The surface at issue, on a transcription regulator from Lactiplantibacillus plantarum, consists of a helix bearing tyrosines and small side chains, an adjoining loop rich in charged and polar residues, and the edge of a neighbouring helical region. The binder was a nanobody, whose three variable loops are called CDR1, CDR2 and CDR3. All structures and binding outcomes here were computed, and none was measured.

Target sequence: MFTITATAQKYGVSNNALRYYESVGLIGPIKRDQNGIRQFSASDQEMVNRIVHLRQLGASIKEIQQYSFRPEEVTLERTVALKKISVTSKRRSRSTRGAN

Starting nanobody: QVQLQESGGGLVQPGGSLRLSCAASGSISGNNVMGWYRQTPGNQRELVATITYYGRAYYADSLKGRFTISRENAENTVYLQMNSLKPEDTAIYYCKYEYYENEDTSREYWGQGTQVTVSS

Computed backbone of the complex, before any changes:
Amino acid sequence: MFTITATAQKYGVSNNALRYYESVGLIGPIKRDQNGIRQFSASDQEMVNRIVHLRQLGASIKEIQQYSFRPEEVTLERTVALKKISVTSKRRSRSTRGAN
Amino acid sequence: QVQLQESGGGLVQPGGSLRLSCAASGSISGNNVMGWYRQTPGNQRELVATITYYGRAYYADSLKGRFTISRENAENTVYLQMNSLKPEDTAIYYCKYEYYENEDTSREYWGQGTQVTVSS
Repeated sequence: MFTITATAQKYGVSNNALRYYESVGLIGPIKRDQNGIRQFSASDQEMVNRIVHLRQLGASIKEIQQYSFRPEEVTLERTVALKKISVTSKRRSRSTRGAN
Repeated sequence: QVQLQESGGGLVQPGGSLRLSCAASGSISGNNVMGWYRQTPGNQRELVATITYYGRAYYADSLKGRFTISRENAENTVYLQMNSLKPEDTAIYYCKYEYYENEDTSREYWGQGTQVTVSS
């Protein structure tokens, strides 16, 4: 069981990102201890890892949400990887061209 | 831009009950977290209860068993059922709406508050 901060550090995201993923239903519900502190289980951390991976491949949160209710998770990763190959050089400039 | 409308506060005798409501309107996004906080003069605002979009509730330890939070997602409304009220529950009760826009950005909105007074 990891705290939100430990989980964020492990997977290279912010605490806000993890709360965001929970709020949109991509992870969780995350159990809380007697003091109200979030405790990320091993399975929660595996899901965080997967979301981070898909985001690095360029998947939008909406795309991940749409596939989270389907058993064909490999299909989403393949689709996103193909999109990332075609777009990567332009999206990484931080010019915010709105390419998702 | 979310507007929160609280209602249901008022004066009640010890041992009584009240039901607070908070309706959210405006640019409502799904997957929000709503909750209730309370404040007495000279003190910090304290958590009473929160409820996630999917219905998981969390309560301050001292209030567990007397208060119940619930929500109606179709109406974007959160409720606080307060039973067995005590004079120490006297406070202004504030509704809070939290929305996480993305990994970097979140927004929070507060209502104006509704007074709950418990006195004999």

Numbering runs sequentially along each chain and follows no antibody scheme. Each variant was made from the working design, the best one so far, and compared with it.

## Variant 1: S106Y

S106Y put a large aromatic ring in place of a small serine in CDR3. The starting nanobody could not be placed reliably on the target, so the serine had no known partners. The variant ranked worse and was dropped. Its own placement was also uncertain, leaving no contacts to explain the result.

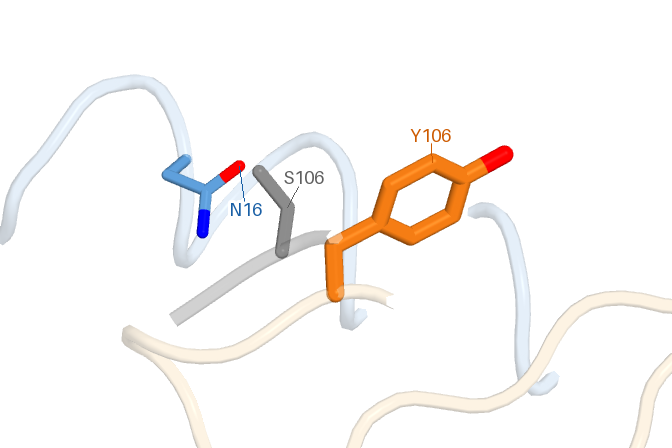
S106Y near target N16, with the old side chain in gray, the new one in orange and target residues in blue. These views use one predicted model apiece and draw its polar contacts as dashes; only those that persist from model to model count as bonds in the text.

## Variant 2: Y58L

In CDR2, Y58L exchanged a tyrosine, whose contacts were still unknown, for a branched aliphatic residue. It scored below the starting design. No dependable binding mode emerged, so the cause remained open, and the tyrosine stayed.

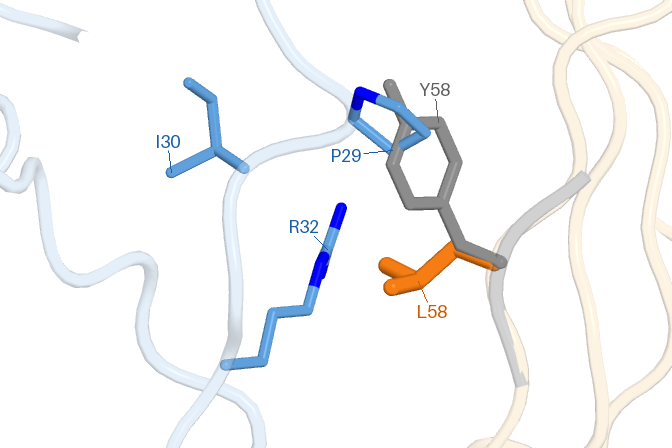
Y58L with target P29, I30 and R32, the old binder overlaid on the new pose.

## Variant 3: N102Y

N102Y replaced a CDR3 asparagine, likewise without assignable partners, with tyrosine. Predicted binding was reduced. The complex remained too uncertain to show why, and the starting sequence was retained.

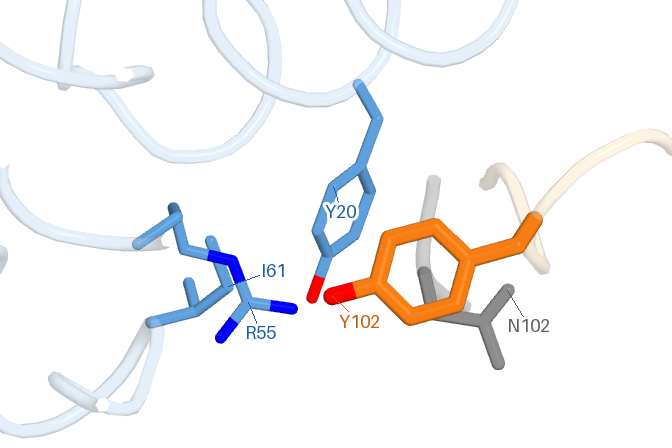
N102Y with target Y20, R55 and I61.

## Variant 4: V33I

V33I added one methylene group to a CDR1 valine whose place at the interface was unresolved. This variant ranked better and became the working design.

The nanobody now had a well-defined placement, with I33 resting against E22 and S23 on the target helix. The longer side chain probably reached the nonpolar parts of these residues more fully. Even a charged residue such as glutamate offers a carbon stem to pack against.

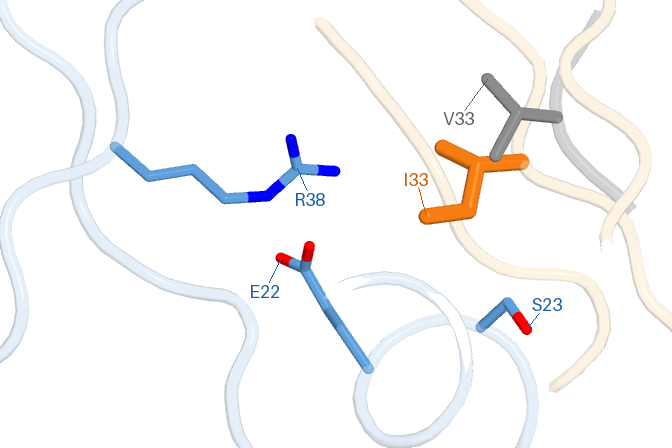
V33I with target E22, S23 and R38.

## Variant 5: Y58F

Y58F removed the hydroxyl from the CDR2 tyrosine, which could now be seen lying against target K31 and R32 and hydrogen bonding to the R32 backbone. Predicted binding was essentially unchanged, and the working design kept Y58.

Phenylalanine preserved the packing against both residues without the hydrogen bond. Together with the leucine result, this suggested that the flat ring mattered more than the hydroxyl.

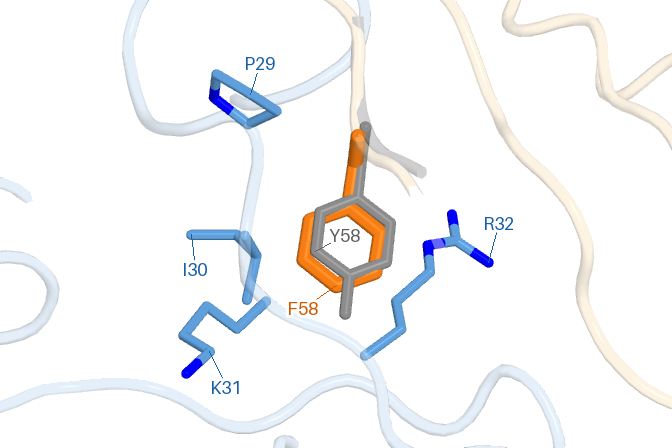
Y58F with target P29, I30, K31 and R32.

## Variant 6: Y100V

Y100 in CDR3 lay against R19, Y20 and S23 of the target helix, and Y100V shortened it to valine. The variant scored far below the working design and was discarded. The model could no longer settle on a binding mode, probably because valine was too small to cover the patch that the ring had spanned.

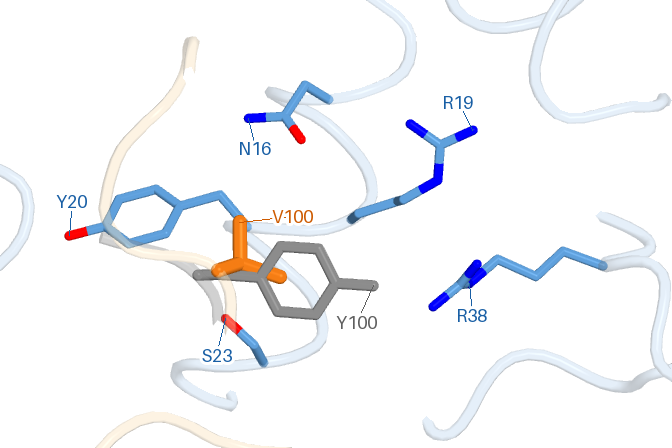
Y100V with target N16, R19, Y20, S23 and R38.

## Variant 7: Y58K

Y58K put a flexible, positively charged chain where the tyrosine met target K31 and R32. By the model, this nanobody was much less likely to bind, and its placement became unreliable. Lysine gave up the ring and presumably brought like charge close to two basic residues. Of the replacements tried here, only the aromatic one had been tolerated.

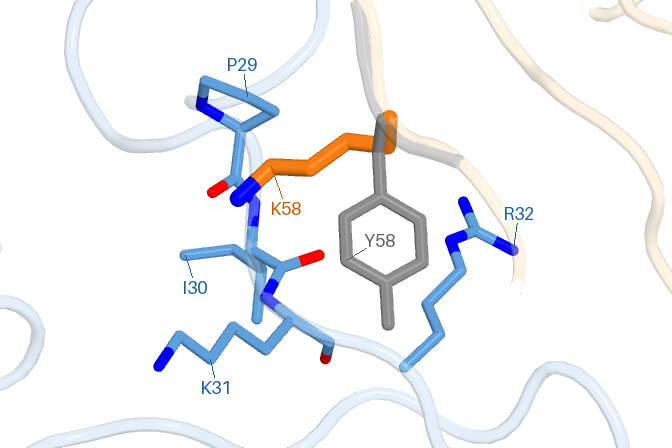
Y58K with target P29, I30, K31 and R32, the variant overlaid on the earlier design's pose.

## Variant 8: E103Y

E103Y replaced a CDR3 glutamate with tyrosine. The glutamate formed a salt bridge with target R55, hydrogen bonded to Y21 and nestled against A17, Y20 and Y21, while its backbone bonded to S14, N16 and A17. The variant ranked far worse and was set aside.

No trustworthy pose remained. Tyrosine could not supply the negative charge for R55, and its bulk may also have displaced the backbone from its partners.

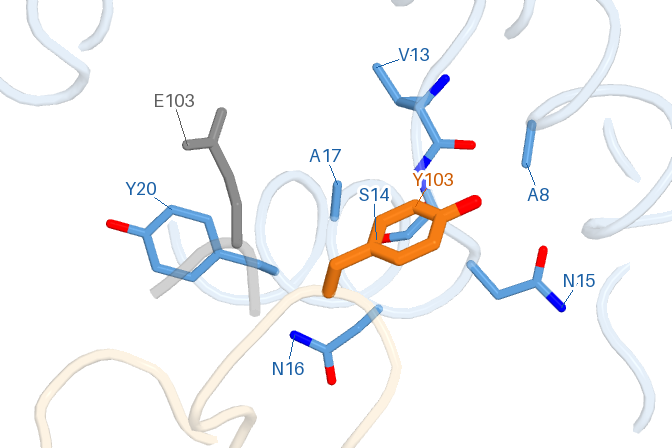
E103Y with target A8, V13, S14, N15, N16, A17 and Y20, the variant overlaid on the earlier design's pose.

## Variant 9: T105L

T105 in CDR3 only grazed target N16, and T105L made it larger and more hydrophobic. Predicted binding was sharply reduced, so threonine stayed. The complex lost its defined arrangement, which so faint a contact does not explain. The threonine may have helped shape the loop that carried E103.

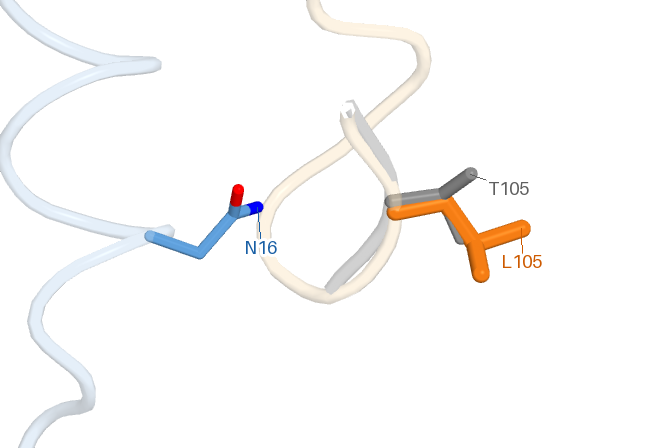
T105L beside target N16.

## Variant 10: S106V

S106V swapped the CDR3 serine, now hydrogen bonded to target N16, for valine. It scored below the working design and could not be positioned with confidence. Valine lacks the hydroxyl and, like the tyrosine tried earlier, takes up more room. Either the lost bond or crowding could have been responsible.

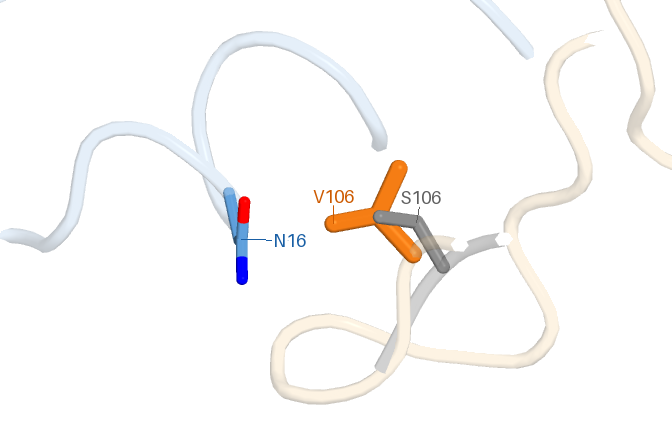
S106V beside target N16.

## Variant 11: Y100H

Y100H offered a smaller, more polar ring in place of the tyrosine covering target R19, Y20 and S23. It ranked far worse. As with valine, the binding mode became uncertain. An aromatic ring alone was apparently insufficient, and the site seemed to need the size of tyrosine, its hydroxyl, or both.

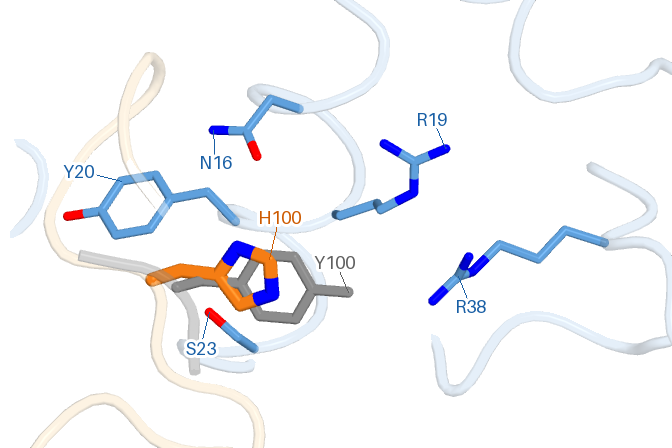
Y100H with target N16, R19, Y20, S23 and R38.

## Variant 12: N31T

N31T changed a CDR1 asparagine that touched only target V24 to threonine. Predicted binding was greatly improved, and the working design became V33I+N31T.

T31 sat against Y20, S23 and V24 and hydrogen bonded to the S23 backbone. Threonine pairs a methyl group with a hydroxyl, which likely suited a helix surface that was both nonpolar and polar. Elsewhere, the backbone bond from binder E103 to target S14 disappeared, suggesting that it was dispensable.

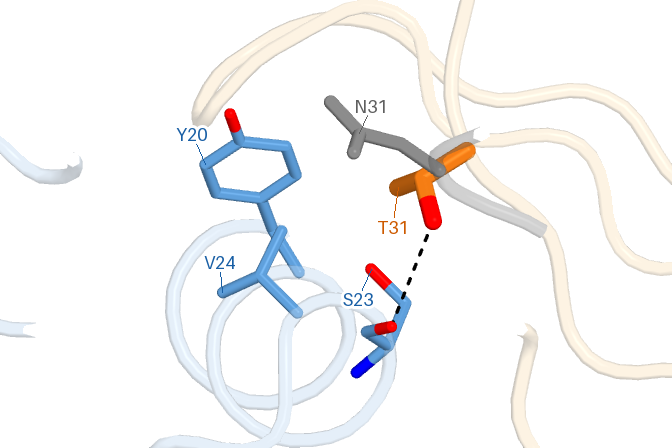
N31T with target Y20, S23 and V24.

## Variant 13: G30S

G30S gave a side chain to the CDR1 glycine just before T31, a residue with no consistent target contact. The variant scored far below the working design and was not kept.

Serine found no steady partner either. Binder T31 lost its packing and hydrogen bond with target S23, and framework L47 lost a backbone bond to target Q34, although E103 regained its bond to S14. Glycine allows backbone angles that other residues resist, so the substitution may have strained CDR1.

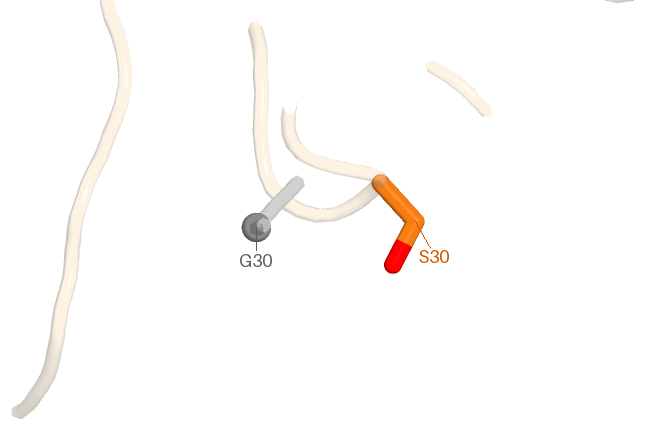
G30S, with the old binder overlaid on the new pose and no target residue near enough to draw.

## Variant 14: D104S

D104S removed a negative charge from a CDR3 residue that just brushed target N16. It ranked about level with the working design, which retained aspartate.

Serine made the same marginal contact, so the charge appeared to matter little. Binder T31 lost its packing on target Y20 and S23 and bonded to the S23 side chain instead of its backbone. Such details could evidently shift without much predicted cost.

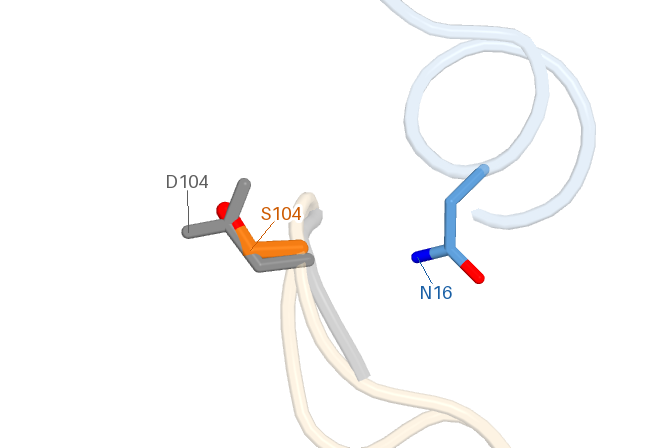
D104S beside target N16.

## Variant 15: Y54Q

Y54 in CDR2 leaned on target V24 and hydrogen bonded to Q65; Y54Q replaced it with glutamine. By the model, the variant was more likely to bind, and it was carried forward as V33I+N31T+Y54Q.

Q54 kept the V24 contact and traded the Q65 bond for one to the S23 backbone. Near the end of a helix, backbone carbonyls are often available to donors, and a slim, flexible amide probably reached this one more easily than a rigid ring could.

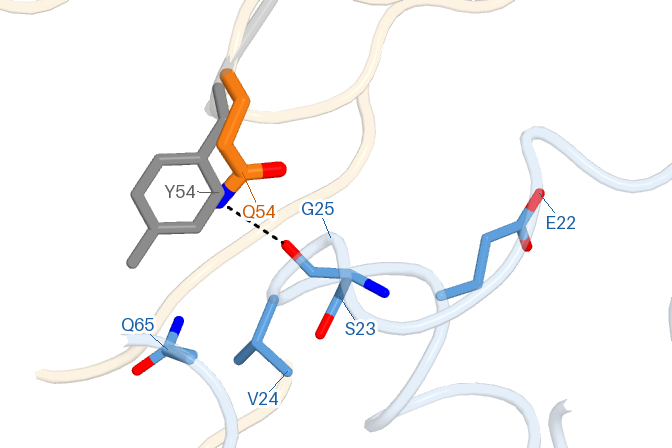
Y54Q with target E22, S23, V24, G25 and Q65.

## Variant 16: S106G

S106G removed the CDR3 side chain that hydrogen bonded to target N16. Predicted binding stayed about the same, and serine was retained.

Glycine bonded to N16 through its backbone, while a hydrogen bond between binder Y100 and target R38 was lost. The serine hydroxyl was therefore not essential. Since tyrosine and valine had both ranked worse, small size seemed the likelier requirement.

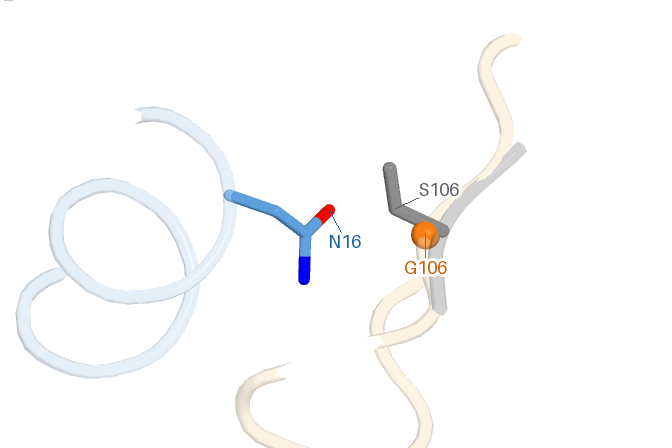
S106G beside target N16.

## Variant 17: G30S

G30S was tried on the working design that now included Q54, where the glycine still had no lasting target contact. It ranked far worse again and was dropped.

Serine remained without a steady partner, binder T31 again lost its hold on target S23, and E103 regained its bond to S14. This time framework Y37 also lost contact with target G36. The repeated result supported an indirect role for glycine in shaping CDR1.

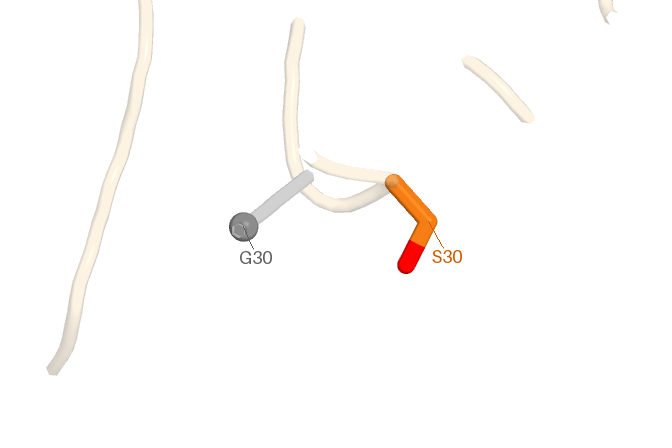
G30S, with the old binder overlaid on the new pose and no target residue within drawing range.

## Variant 18: T50D

T50 in CDR2 rested against target R32, and T50D placed a negative charge there. The variant scored far below the working design, so threonine stayed.

D50 did form a salt bridge with R32. However, binder E98 already paired with that arginine in the working design, and a second carboxylate may have cost more in repulsion and lost hydration than it returned. T31 also shifted its contacts, but the same shift had been harmless with D104S. A new salt bridge was no guarantee of better predicted binding.

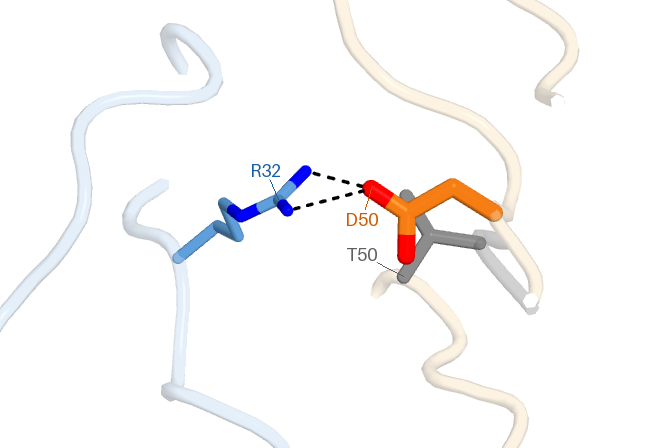
T50D beside target R32.

## What this target favors

The best design was V33I+N31T+Y54Q, which ranked far better than the start and had a confidently predicted interface.

Final nanobody: QVQLQESGGGLVQPGGSLRLSCAASGSISGTNIMGWYRQTPGNQRELVATITYQGRAYYADSLKGRFTISRENAENTVYLQMNSLKPEDTAIYYCKYEYYENEDTSREYWGQGTQVTVSS

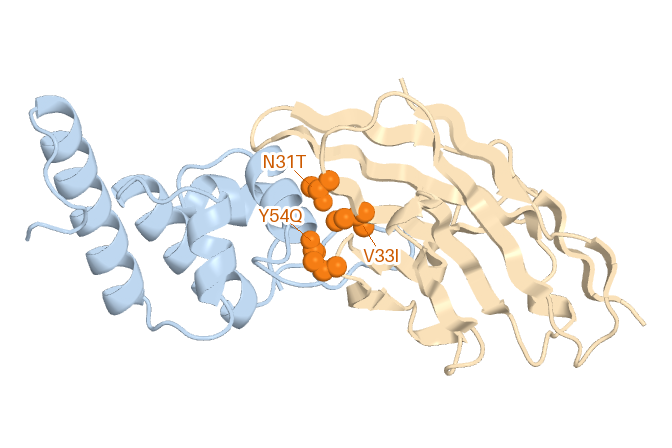
The final complex, with the target in pale blue, the binder in pale orange and the side chains that differ from the start as orange spheres.

The predictions favored a close fit around target E22, S23 and V24, where all three retained substitutions lay. That meant a small side chain with both methyl and hydroxyl groups at binder position 31, isoleucine at 33 and a flexible hydrogen bond donor at 54.

In CDR3, they favored tyrosine at 100 across target R19, Y20 and S23, glutamate at 103 to meet Y21 and R55, and a very small residue at 106 beside N16. Against the target's basic loop, binder position 58 did best with an aromatic ring, with or without a hydroxyl, and position 50 with neutral threonine. Binder E98 paired with target R32 and R38, R56 bonded to the backbone of G25 and G28, and framework Y37 and L47 touched G36, though none of these binder positions was varied.

The model disfavored smaller residues at 100, added bulk at 102, 103, 105 and 106, positive charge at 58 and negative charge at 50. It also favored keeping glycine at 30, even though that residue made no steady contact with the target.